Mutating a minibinder against a DUF971 protein

The target is a DUF971 domain-containing protein from Myxococcia.

Target sequence: MRKDEGQLPSKIEQRDARTLSIIWADGIESLIDVRALRLACGCANCVDEWSGDALLAPHSVPSDIAPVGIQSVGRYAIQIDWSDGHSTGIYPFERLRKLADDGLLEAQATKTDGLTNGAS

Starting binder: PNIYDLFDERFPGASPDIREDARDFLDFLIDLADLGFSIKDIRRYGREIIEEFKDDPEVEKAREEVLELFIEFLRQ

Modelled complex:
């Protein structure tokens, strides 16, 4: 079975402050929330090697987290330097595609102020 | 000897397709080392690529051999 080239990106672009766009070789576009991506980091500091459980607390990641550097790692992955100083995240493209397809890289409410209710 | 010389020694008879894939995988491992990742992390990410980018058994075996060759190289 040969490697599926459709899972390689043809274009990676930061669309705006919170959105990374990946266009894959099969023509699909994934719009990725950068905070969701930071929370999905698979490095040993963010994920328990034994259980696979998340070690990273969502509250520890700022709402304005941003990538400050993105580099290719061979033809298989990107490495992202984050504005919180985290730089150990390697994101294989197959994993990125699966997470995006599963809806796991979409924006989520990070908190509510609790001040908006009953208006209008 | 540099890592590419060792690679050429290890895979002189591989088919062009297997050799090309093994070289792409070696370049991935080299990039990890250039980014400053530890041997433990390089092994972890190398295994992740092997498992996530499944291919013919001969290709996967070559990737495993490249991973061990590179780890050996780094320990010298």
């Amino acid at each position: 079975m040969r490697k599926d080239e459709g899972q390689l990106p043809s274009k990676i672009e930061q669309r705006d402050a919170r959105t990374l766009s990946i266009i894959w070789a099969d023509g699909i576009e994934s719009l990725i929330d950068v905070r969701a991506l930071r929370l999905a980091c698979g490095c040993a500091n963010c994920v328990d090697e034994w259980s696979g459980d998340a070690l990273l607390a969502p509250h520890s990641v700022p709402s304005d987290i941003a990538p400050v550097g993105i580099q290719s790692v061979g033809r298989y992955a990107i490495q992202i330097d984050w504005s919180d100083g985290h730089s150990t995240g390697i994101y294989p493209f197959e994993r990125l595609r699966k997470l995006a397809d599963d809806g796991l890289l979409e924006a989520q409410a990070t908190k509510t102020d609790g001040l908006t209710n009953g208006a209008s | 000897p540099n890592i590419y010389d060792l690679f050429d020694e290890r895979f002189p008879g591989a088919s062009p397709d297997i050799r090309e894939d093994a070289r792409d995988f070696l370049d991935f491992l080299i990039d990890l080392a250039d980014l400053g990742f530890s041997i433990k992390d390089i092994r972890r990410y190398g295994r992740e690529i092997i498992e996530e980018f499944k291919d013919d058994p001969e290709v996967e075996k070559a990737r495993e051999e490249v991973l061990e060759l590179f780890i050996e190289f780094l320990r010298q």

Nothing here is measured in a lab: every structure and every outcome is a computer prediction.

What does D21→N do to a binder aspartate in helix 2 that only grazes target Y76? Predicted affinity holds steady, so the starting design remains the incumbent, the best so far. The asparagine grazes the same ring, suggesting that this charge matters little.

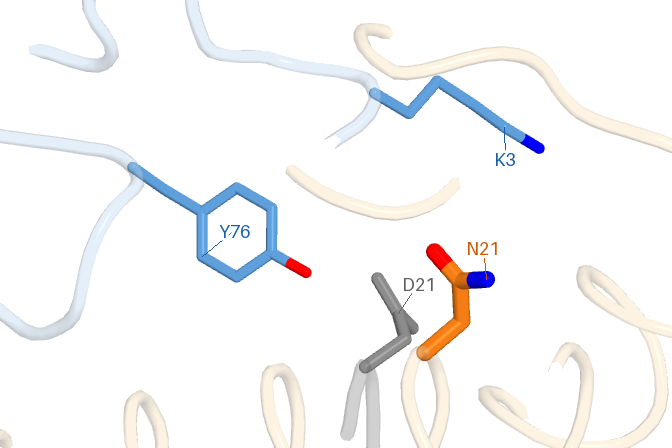
D21→N near target K3 and Y76, with the old side chain gray, the new one orange and target residues blue. The close-ups each come from a single predicted structure, whose polar contacts are dashed; the description keeps to bonds found in a majority of the models.

The binder's loop residue F37 rests against target T88 and I90, so how does F37→M fare? Predicted binding is about the same, and the incumbent stays. Methionine keeps only the target I90 contact, which may be enough, while binder D55 picks up target K3.

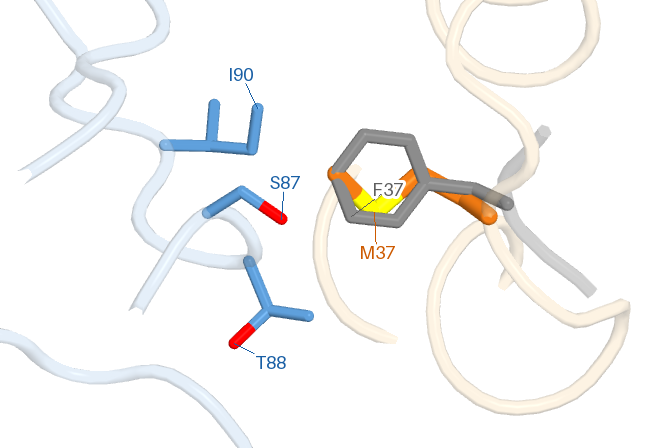
F37→M beside target S87, T88 and I90.

What about F28→K, R44→D, E52→M and D55→T together? F28 covers target V73 and Y76, while R44 meets target A44 and E49 and hydrogen-bonds to the target's G42 backbone. E52 lies against the like-charged target E94, and D55 brushes target K3. Predicted affinity falls sharply, and the mutant cannot be reliably placed on the target. A lysine on a hydrophobic patch or an aspartate near target E49 could be responsible, but neither is tested alone.

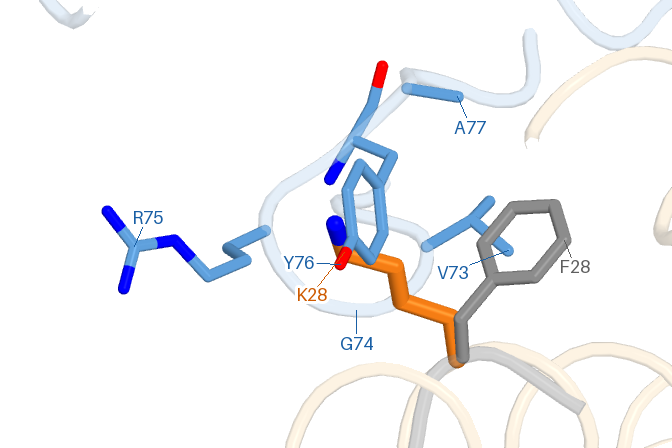
F28→K, overlaid on the earlier design's pose, near target V73 and Y76.

In helix 3, I49 sits against target Y76 and P92. What follows from I49→A? This is predicted to impair binding severely, leaving no dependable model of the complex. Alanine is probably too short to fill the space beside those two rings.

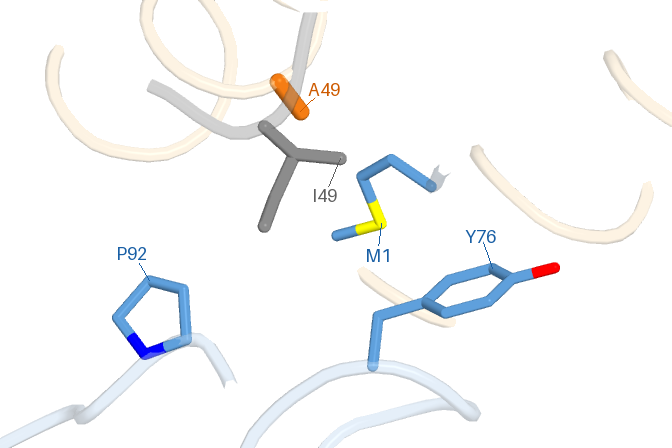
I49→A next to target Y76 and P92.

How does F37→K affect the loop's contact with target T88 and I90? It makes no real difference to predicted affinity and is not kept. Lysine still reaches target I90, plausibly through the hydrocarbon part of its side chain, so the aromatic ring seems dispensable.

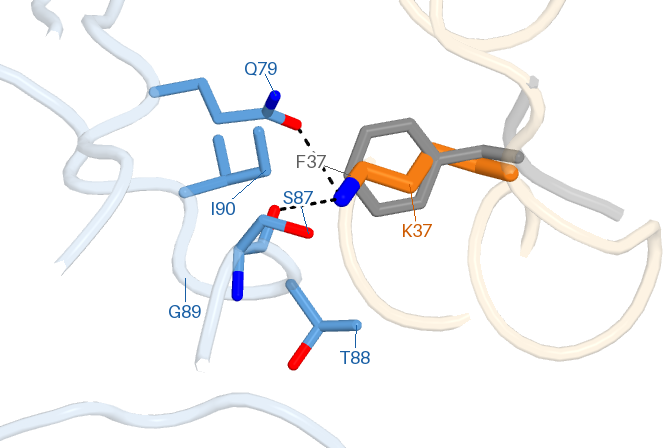
F37→K among target Q79, T88 and I90.

Does D56→E matter, at a binder loop position with no consistent target contact? Predicted affinity rises, and this mutant becomes the incumbent. The longer glutamate finds no regular partner either, so the contacts do not explain the gain.

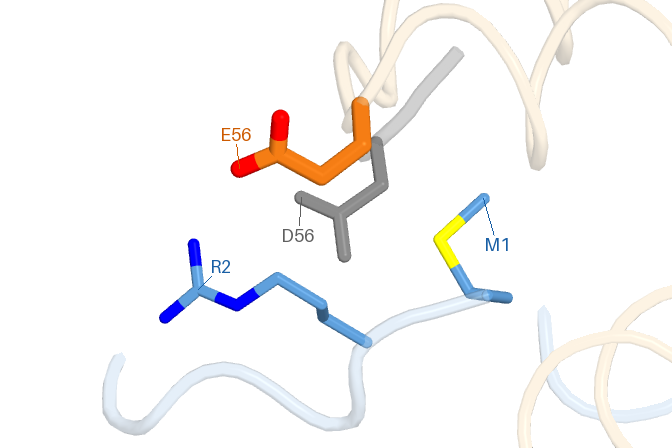
D56→E with target M1 and R2.

What does E52→M do by itself, where the incumbent's glutamate lightly touches target P92, E94 and R95? It is predicted to improve binding and is carried forward. Methionine settles against target P92 and R95, while binder E48 loses its contact with that proline. The likely benefit is a nonpolar surface in place of a negative charge near target E94. The earlier mutant containing this mutation gave no sign of its value.

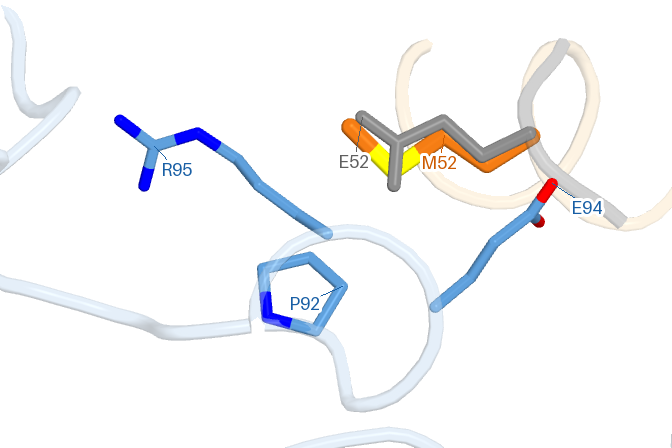
E52→M facing target P92, E94 and R95.

What happens with D17→W, F25→I, D31→L and E56→Q? D17 has no regular target partner, and F25 skims target Y76. D31 leans on target V73 and hydrogen-bonds to the target's G74 backbone, and E56 now forms a salt bridge with target K3. The result is a steep fall in predicted affinity, with no trustworthy binding arrangement. Leucine's side chain cannot make that hydrogen bond, nor glutamine that salt bridge, though any of the four mutations could contribute.

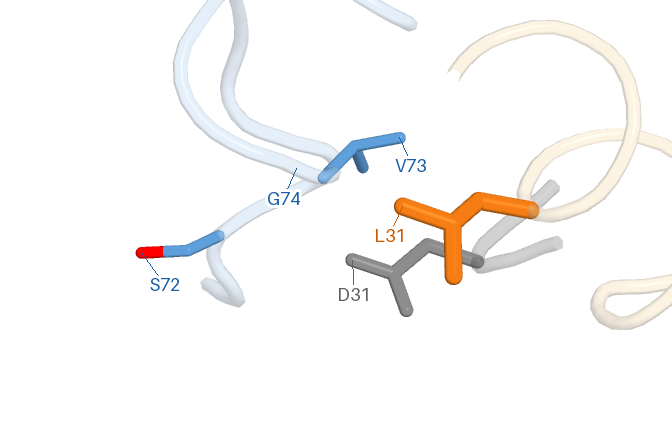
D31→L beside target S72, V73 and G74.

D24 forms a salt bridge with target R75, and the binder's loop residue F53 contacts target D4, Y76 and E94. What do D24→H and F53→Y bring? Predicted affinity rises, and both join the incumbent. Histidine lies against target R75 and hydrogen-bonds to it. Tyrosine keeps the ring's contacts and adds hydrogen bonds to the backbone of target Y76 and E94, and binder M52 now reaches that glutamate too. The new hydroxyl is an appealing explanation, but the two mutations arrive together.

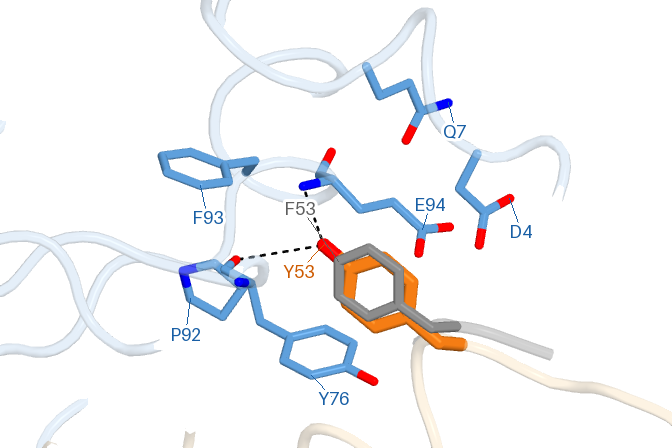
F53→Y among target D4, Y76 and E94.

Does K40→R change anything for a helix 3 lysine that hardly reaches target E49? Predicted binding stays level, and the lysine is retained. Arginine's contact is just as marginal, which probably explains why.

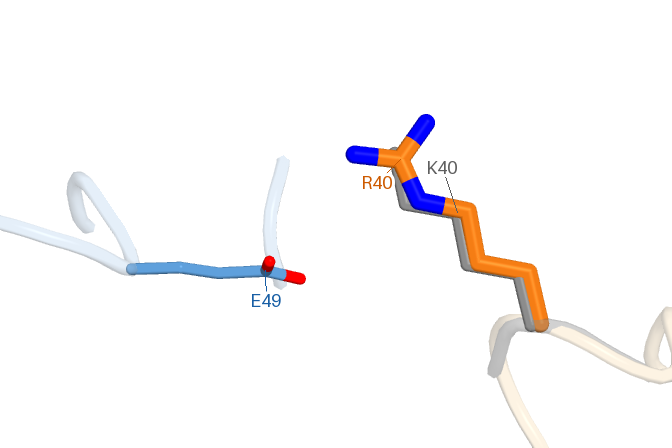
K40→R near target E49.

How do H24→I and D31→E fare, given that H24 hydrogen-bonds to target R75 and D31 engages target V73 and the G74 backbone? The pair is predicted to impair binding greatly. Isoleucine touches target R75 and Y76 without a hydrogen bond, glutamate preserves the aspartate's contacts, and binder M52 loses target E94. Either the missing polar partner for target R75 or strain from the longer acid could be the cause.

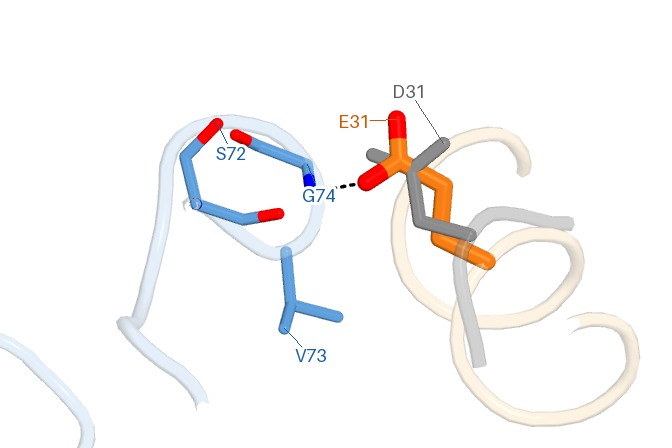
D31→E alongside target S72, V73 and G74.

What comes of combining D21→E, F28→M, F37→L and V59→I? D21 brushes target R2 and Y76, and F28 covers target V73 and Y76. F37 now meets target Q79, T88 and I90, and V59, in helix 4, touches target R2. Predicted affinity falls a long way. E21 grazes only target Y76 and M28 keeps both its partners, but L37 and I59 make no lasting contact. Losing two aromatic rings may thin the interface too much, although the blame cannot be divided.

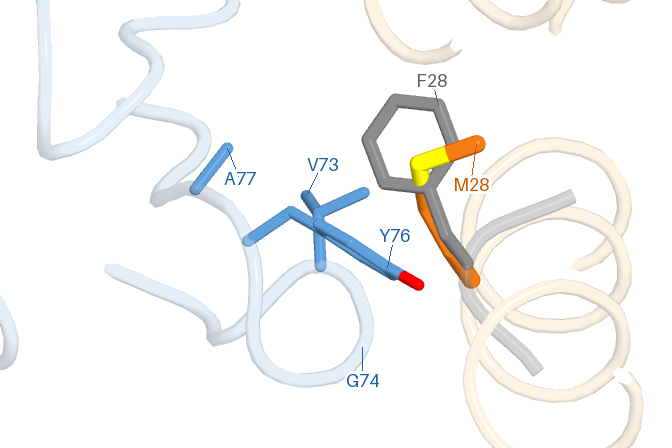
F28→M against target V73 and Y76.

And H24→D with F37→M, altering the hydrogen bond to target R75 and the ring against target Q79, T88 and I90? This mutant is predicted to impair binding and is dropped. Aspartate restores the salt bridge with target R75, while methionine holds target T88 and I90 but loses Q79. Since F37→M was neutral earlier, the cost may lie in position 24, the combination or the changed background.

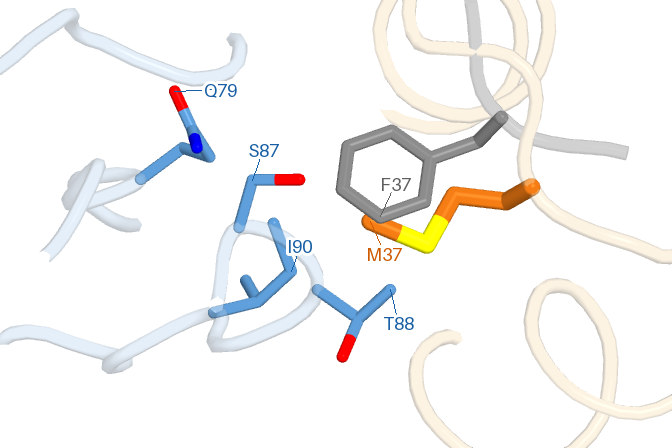
F37→M near target Q79, T88 and I90.

What does K40→Y make of the lysine's faint contact with target E49? Predicted affinity is essentially unchanged, so the incumbent stands. Tyrosine rests on that glutamate and hydrogen-bonds to it, and binder D21 gains contact with target R2. The new bond may do little more than replace one with water.

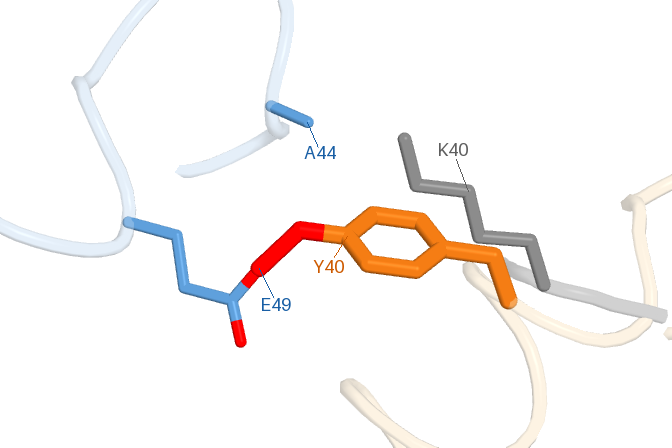
K40→Y with target A44 and E49.

What if F37→Q, Y45→W, E48→I and V59→T come together? F37 contacts target Q79, T88 and I90, while Y45, in helix 3, lies on target I90 and hydrogen-bonds to the target's T88 backbone. E48 has no consistent partner, and V59 touches target R2. The set is predicted to improve binding, and all four are kept. Tryptophan spreads across target G42, C43, I90 and P92, while glutamine touches target I90 and takes over the bond to the T88 backbone. I48 and T59 make no sustained target contact. Positions 37 and 45 seem to trade jobs, gaining a broader ring without losing the hydrogen bond, but no mutation is isolated.

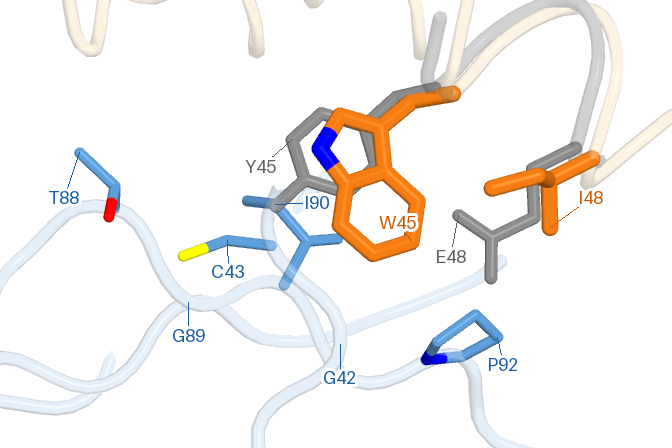
Y45→W and E48→I with target G42, C43, I90 and P92.

What does H24→D do alone, replacing the histidine that hydrogen-bonds to target R75? Predicted affinity scarcely moves, and histidine stays. Aspartate again forms its salt bridge, so in this background either polar partner appears to suit the arginine.

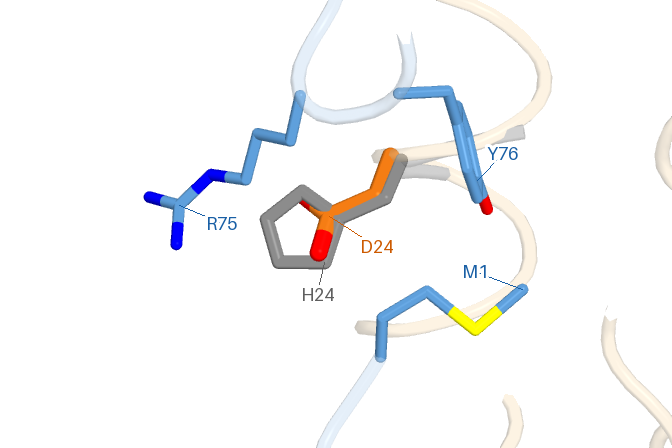
H24→D beside target R75 and Y76.

The best design overall carries D24→H, F37→Q, Y45→W, E48→I, E52→M, F53→Y, D56→E and V59→T. Its predicted affinity is far above that of the start, and its interface is modelled with confidence.

Final binder: PNIYDLFDERFPGASPDIREDARHFLDFLIDLADLGQSIKDIRRWGRIIIEMYKDEPETEKAREEVLELFIEFLRQ

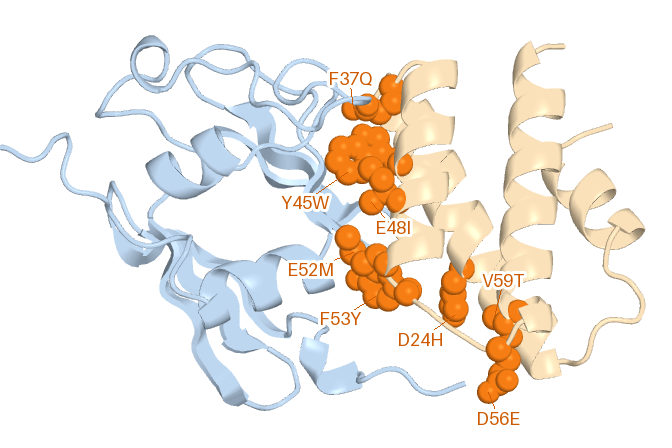
The final complex, with the target pale blue, the binder pale orange and side chains that differ from the start as orange spheres.

The predictions favor a binder that covers target V73, Y76, I90 and P92 with large hydrophobic side chains, here F25, F28, L32, W45, I49 and M52. The clearest evidence is for keeping bulk at binder position 49 and choosing methionine over glutamate at 52.

Around that core, the favored design hydrogen-bonds to the target backbone: D31 to target G74, Q37 to target T88, R44 to target G42 and Y53 to target E94. Histidine or aspartate at binder position 24 suits target R75, and glutamate is preferred to aspartate at 56. Positions 21, 37 and 40 tolerate the single mutations tried.

The predictions argue most directly against shrinking I49 to alanine. Replacing F28, altering D31, reversing the charge of R44 or making position 24 hydrophobic also looks risky, though those warnings all come from mutants with several changes.